Notebook: a nanobody against a tetratricopeptide repeat protein

The target is a tetratricopeptide repeat group 5 domain-containing protein from Tumebacillus.

Target sequence: MLSTTYHFLFDVEPALVCAHPDLDGLHCLAERLYQKGKLQQAEQLFLQALAHPELDVHTETKVSVLEHLGLIATRNKLYEDAVQYFELALQAIDQA

Starting nanobody, the first parent: QVQLQESGGGLVQAGGSLRLSCAASGSSLSIYRTGWYRQAPGKQRELLASILLGDLTAYADSVKDRFTISRDNAKNTVYLQINSLKPEDTAVYYCNSRTYSDDEPPKSYWGQGTQVTVSS

Every structure and every outcome below was computed from predicted interfaces; none of it has been measured. Residues are numbered sequentially along each chain.

The first design carried R98K/S101N, both in CDR3. In the parent, the binder's R98 lay against the target's L78, and S101 made only marginal contact with the target's Q40. From what the model says, R98K/S101N likely diminishes binding, by a wide margin, so the parent stayed. The model no longer settled on a placement for the binder, so there were no new contacts to read. Lysine keeps arginine's positive charge but has a different shape, which may have mattered; the pair leaves the blame unassigned.

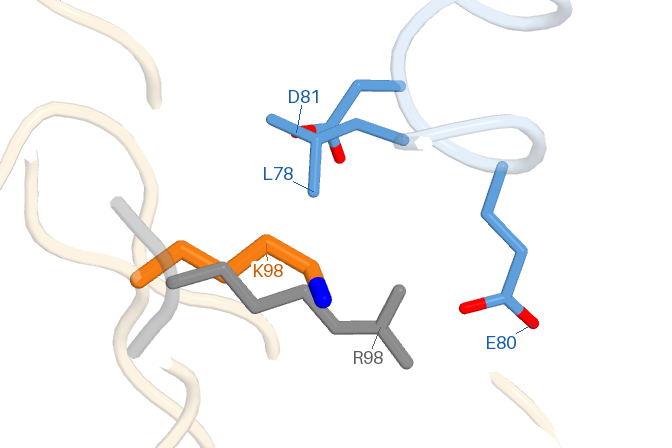
R98K laid onto the parent's pose near the target's L78, E80 and D81, with the old side chain in gray, the new one in orange and the target's residues in blue. Each close-up shows one of several predicted models, with close polar atoms joined by dashes; the discussion ignores those that don't recur across predictions.

The next design carried S101N/D102N, neighbors in CDR3. S101 grazed the target's Q40, and D102 lay against the same glutamine. Relative to the running best, S101N/D102N seems to favor complex formation with the target, and it became the parent. N101 still only grazed Q40, while N102 now hydrogen-bonded to the target's Q44. An amide facing an amide is a sensible pairing, which may be part of the gain. N101 had also been in the previous design, so its presence here shifts suspicion for that loss toward R98K.

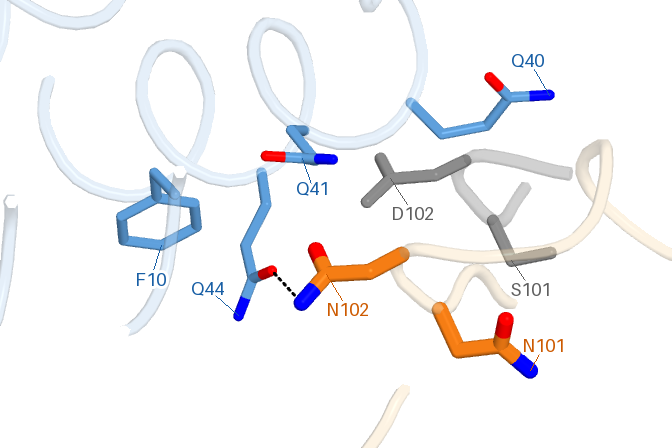
S101N and D102N beside the target's F10, Q40, Q41 and Q44, with the old binder laid onto the new pose.

A single edit followed, L56W in CDR2. The parent's L56 rested on the target's L50. Should L56W be adopted, the target will be held more tightly, according to the model, and W56 was carried forward. The tryptophan side chain hydrogen-bonded to the backbone of L50 and spread over the target's L50, D56, K62 and L88. Elsewhere, the binder's Y32 gained a hydrogen bond to the target's D81. With only one edit made, the gain belongs to L56W, probably because a large aromatic ring covers more of this surface than leucine does.

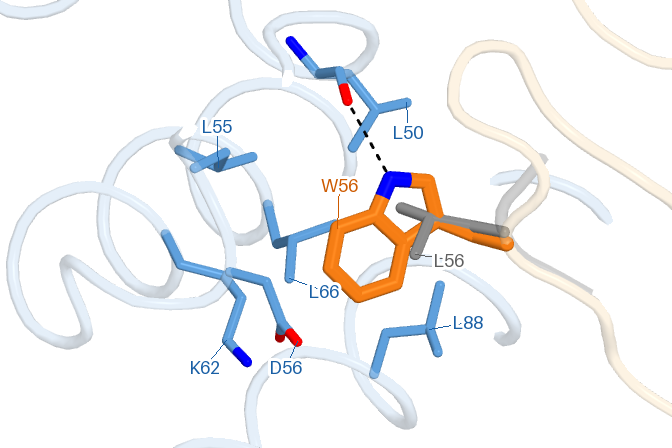
L56W among the target's L50, L55, D56, K62, L66 and L88.

The next design carried S50R/Y100F/P106N. In CDR2, S50 hydrogen-bonded to the target's Q84. In CDR3, Y100 lay against the target's Q44 and L47, and P106 against its L78. Note: S50R/Y100F/P106N is expected to weaken the complex with the target, and severely; the parent stayed. No reliable pose came back. Arginine is far bulkier than serine and brings a charge, so S50R is one plausible cause, but three contact positions changed together and none can be singled out.

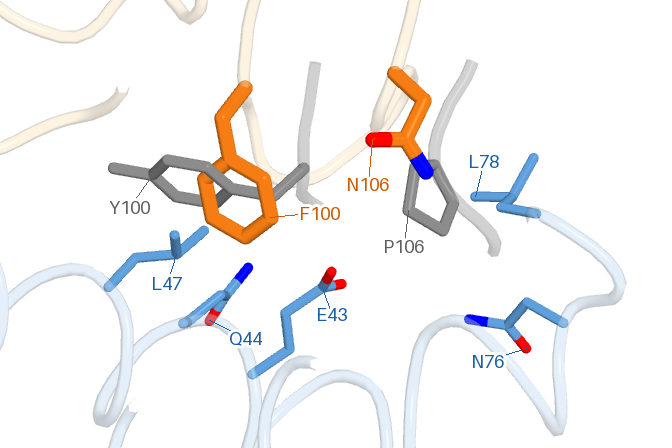
Y100F and P106N near the target's E43, Q44, L47, N76 and L78.

Then came L52F/N102S/E104S. In CDR2, L52 touched the target's L50, Q84 and Y85. In CDR3, N102 held its hydrogen bond to the target's Q44, and E104 skimmed Q40. From what the model says, L52F/N102S/E104S likely diminishes binding, again by a wide margin, and the parent stayed. The binder's placement was lost. Phenylalanine is still greasy but larger than leucine, so it may not have fitted where L52 sat; the loss of N102's amide is another candidate.

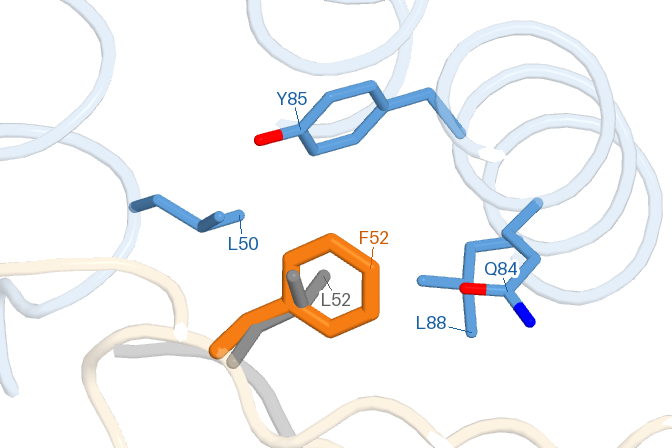
L52F near the target's L50, Q84, Y85 and L88.

The next design carried Y32I/L53I/A58V. In CDR1, Y32 rested on the target's L47 and hydrogen-bonded to D81. In CDR2, L53 touched the target's L47 and A51, and A58 touched Q84. Relative to the running best, Y32I/L53I/A58V seems to favor complex formation with the target, and it became the parent. I32 kept L47 but gave up the bond to D81; I53 lay on L50 and A51; V58 turned to L88. In CDR3, the Y100 side chain gained a hydrogen bond to the backbone of Q40 and contact with E43, and N102 bonded to Q40 through its own backbone. There were costs: L52 lost L50 and Q84, and R98 lost a salt bridge with the target's E80. Aliphatic side chains suit the greasy patch formed by L47, L50, A51 and L88, a likely reason, though the three edits cannot be ranked.

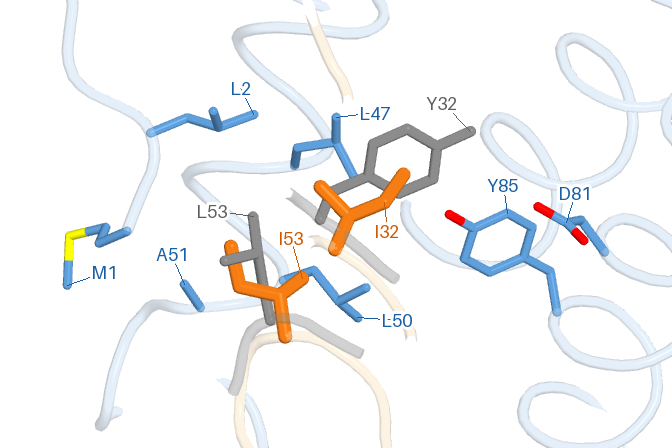
Y32I and L53I near the target's M1, L2, L47, L50, A51, D81 and Y85.

L52R/I53F/W56S changed three CDR2 positions. L52 now touched only the target's Y85, I53 covered L50 and A51, and W56 held the backbone of L50 while covering L50, L55, D56, K62 and L88. Should L52R/I53F/W56S be adopted, the target will be held much more weakly, the model suggests, so the parent stayed. No trustworthy pose remained. Serine is too small to replace the broad cover of W56, which probably contributed, alongside a charge newly placed at position 52.

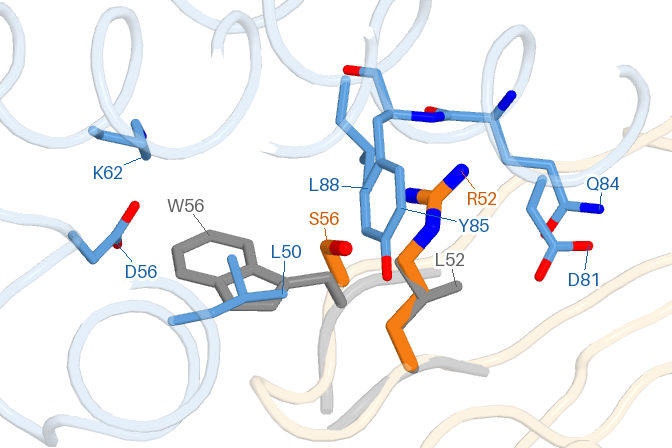
L52R and W56S laid onto the parent's pose near the target's L50, D56, K62, D81, Q84, Y85 and L88.

Next was I32Y/R33A/V58E. In CDR1, I32 rested on the target's L47 and R33 formed a salt bridge with D81; in CDR2, V58 lay on L88. Note: I32Y/R33A/V58E is expected to weaken the complex with the target, and severely. The parent stayed, and the predicted interface dissolved. Tyrosine at position 32 had served in earlier parents, so the other two edits look more suspect: alanine cannot pair with D81, and glutamate puts a charge where valine met a leucine.

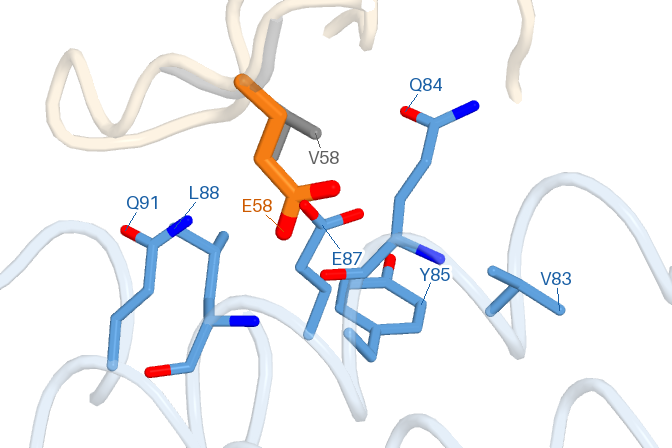
V58E laid onto the parent's pose near the target's V83, Q84, Y85, E87, L88 and Q91.

S50G/I53T, both in CDR2, came next. S50 hydrogen-bonded to the target's Q84, and I53 covered L50 and A51. From what the model says, S50G/I53T likely diminishes binding, by a wide margin, and the parent stayed. The complex had no dependable placement. Glycine has no side chain with which to keep the bond to Q84, and threonine is more polar than isoleucine; either could have hurt.

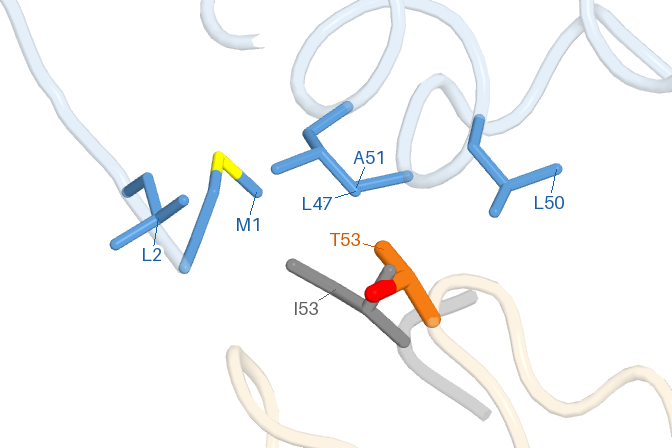
I53T laid onto the parent's pose near the target's M1, L2, L47, L50 and A51.

The following design carried V58F/Y59W, also in CDR2. V58 lay on the target's L88, while Y59 brushed E87. Relative to the running best, V58F/Y59W seems to disfavor complex formation with the target, though the loss was not a collapse; the parent stayed. This time the pose could be read. F58 moved onto Q84 and E87, W59 made no lasting contact, and W56 lost its hold on L88. Trading a greasy contact at L88 for more polar neighbors probably explains some of the drop.

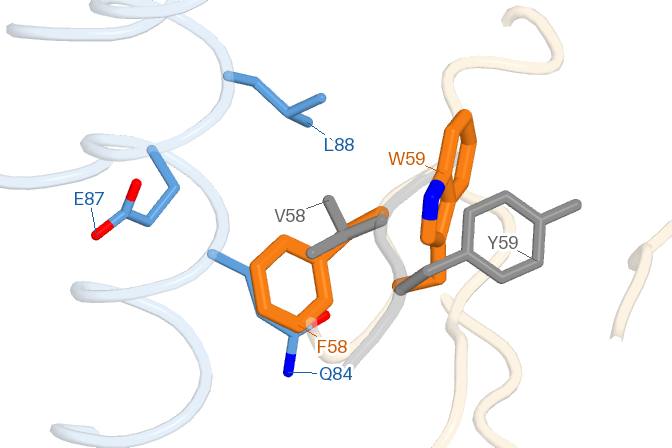
V58F and Y59W near the target's Q84, E87 and L88.

L52I/R98K/N102H spanned CDR2 and CDR3. L52 touched the target's Y85, R98 covered L78 and formed a salt bridge with D81, and N102 bonded to Q40 through its backbone. Should L52I/R98K/N102H be adopted, the target will be held much more weakly, by the model's estimate, so the parent stayed. The binder's position could not be fixed. R98K had now appeared in two heavy losses. Since lysine also carries a positive charge, charge alone may not be enough at position 98, though the companion edits keep that uncertain.

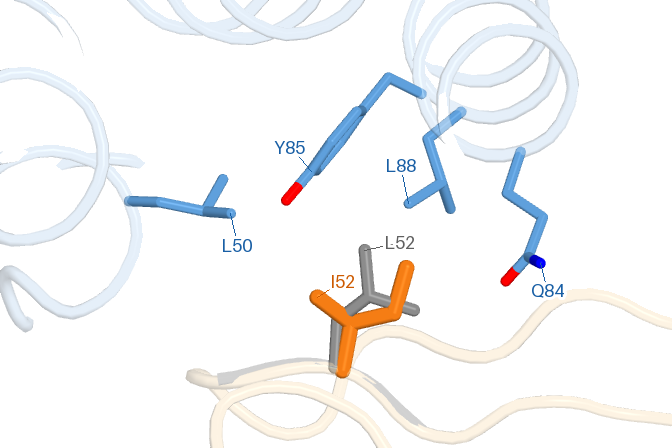
L52I near the target's L50, Q84, Y85 and L88.

Then L29G/I53E/Y100D. L29, in CDR1, had no steady contact with the target. I53 covered L50 and A51. The Y100 side chain bonded to the backbone of Q40 and lay against E43, Q44 and L47. Note: L29G/I53E/Y100D is expected to weaken the complex with the target, and severely; the parent stayed. No usable pose emerged. Two acids replaced side chains that met greasy residues, and D100 would also sit near the target's E43, a like charge. Those edits are the likelier culprits.

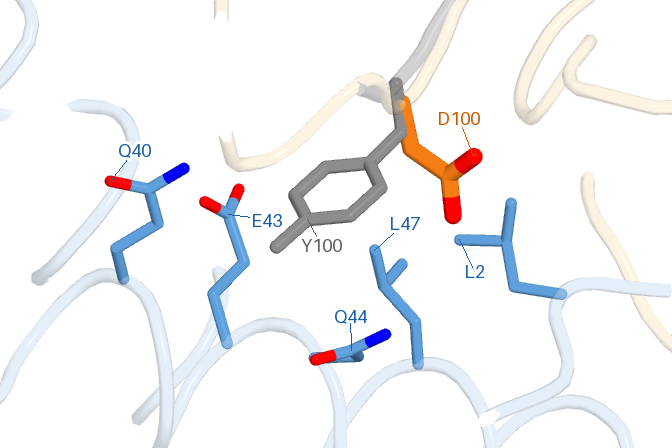
Y100D laid onto the parent's pose near the target's L2, Q40, E43, Q44 and L47.

L29I/R98N followed. L29 still touched nothing steadily, while R98 covered the target's L78 and paired with D81. From what the model says, L29I/R98N likely diminishes binding, by a wide margin, and the parent stayed. The modelled complex fell apart. Asparagine is neutral and cannot form the salt bridge with D81, which makes R98N the stronger suspect.

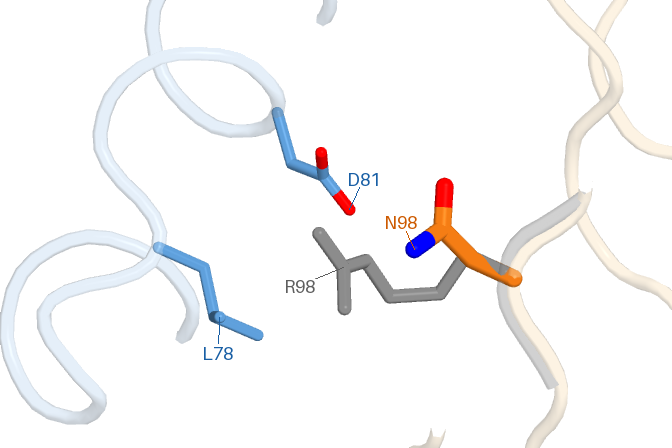
R98N laid onto the parent's pose near the target's L78 and D81.

The next design carried L29S/N102E/K107E. L29 and K107, the latter in CDR3, had no steady contact, and N102 bonded to Q40 through its backbone. Relative to the running best, L29S/N102E/K107E seems to favor complex formation with the target, and it became the parent. S29 and E107 still touched nothing steadily, E102 only skimmed Q40 and Q44, and R33 kept its salt bridge with D81 but lost its closer packing there. The contacts do not explain this gain.

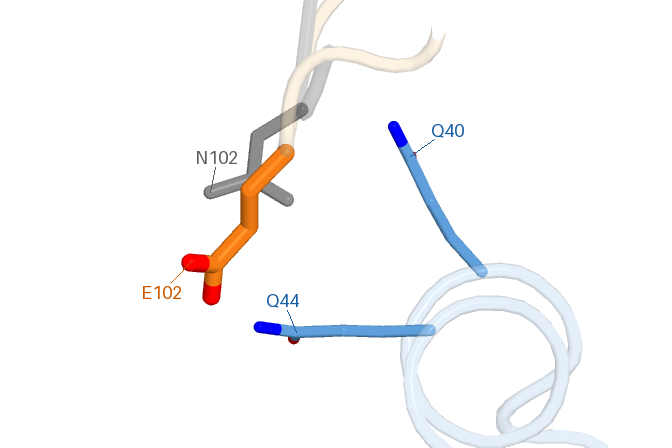
N102E near the target's Q40 and Q44.

R33D/D103H came after that. R33 held its salt bridge with the target's D81, and D103, in CDR3, skimmed Q40. Should R33D/D103H be adopted, the target will be held much more weakly, the model indicates, and the parent stayed. There was no settled pose to inspect. R33D swaps an attraction for two negative charges facing each other, a likely cause, although D103H was not tested apart from it.

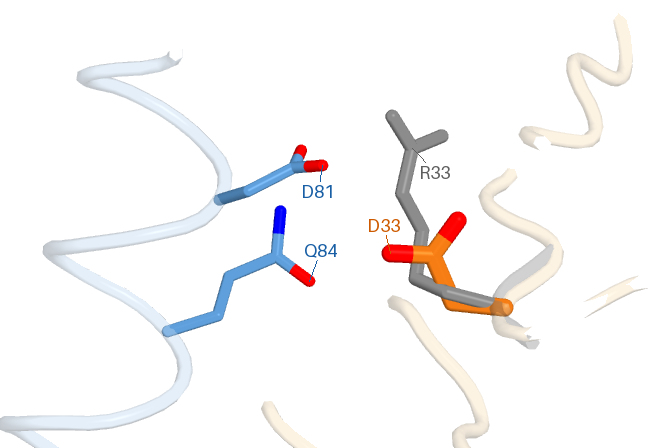
R33D laid onto the parent's pose near the target's D81 and Q84.

Then S29L/W56L/E102S. S29 had no steady contact, W56 held the backbone of L50 and covered L50, L55, D56, K62 and L88, and E102 skimmed Q40 and Q44. Note: S29L/W56L/E102S is expected to weaken the complex with the target, plainly but without collapse. The parent stayed. L56 reached only L50 and L88, S102 bonded to Q40 through its backbone, and R33 regained its packing on D81. The smaller side chain at position 56 probably cost the most contact, which fits the earlier gain from L56W.

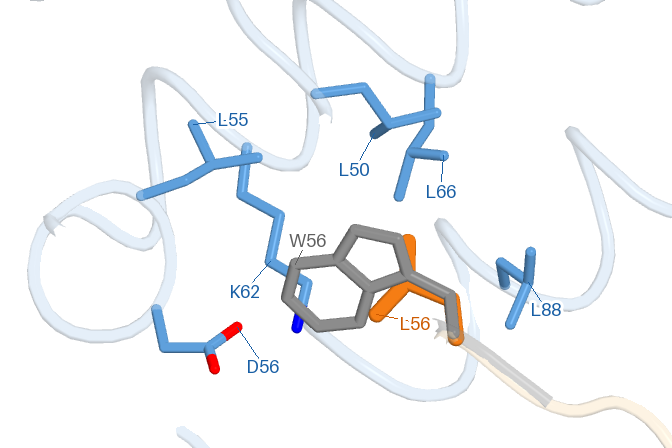
W56L among the target's L50, L55, D56, K62, L66 and L88.

The best design overall was therefore the parent set by L29S/N102E/K107E, which also carries Y32I, L53I, L56W, A58V and S101N. It was predicted to be far better than the starting nanobody, with a confident interface.

Best design: QVQLQESGGGLVQAGGSLRLSCAASGSSSSIIRTGWYRQAPGKQRELLASILIGDWTVYADSVKDRFTISRDNAKNTVYLQINSLKPEDTAVYYCNSRTYNEDEPPESYWGQGTQVTVSS

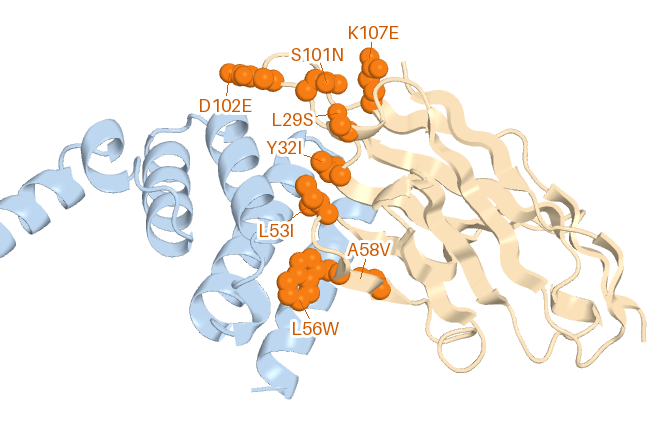
The whole complex of the best design, with the target in pale blue, the binder in pale orange and the side chains that differ from the start as orange spheres.

Taken together, the predictions favor a binder that lays greasy side chains over the target's L47, L50, A51 and L88 and anchors itself at the acidic D81. Position 56 wants tryptophan, the best-supported lesson because L56W was tested alone. Positions 32, 53 and 58 did well with isoleucine, isoleucine and valine, though these arrived together. At 53, phenylalanine, threonine and glutamate all appeared in losing designs; at 58, so did glutamate and phenylalanine. Leucine is the safe choice at 52, where phenylalanine, arginine and isoleucine each accompanied a heavy loss.

For D81, the predictions favor arginine at both 33 and 98. Alanine and aspartate at 33, and lysine and asparagine at 98, all came with heavy losses, always beside other edits. Serine at 50, which bonds to Q84, and tyrosine at 100, which reaches Q40, E43, Q44 and L47, are also best kept. Proline at 106 lies on L78, and its one replacement came in a losing design. Position 102 is more forgiving: asparagine and glutamate both appeared in improved designs. Above all, the predictions advise against acids facing D81 or E43, charges set against the greasy patch, and small side chains in place of W56.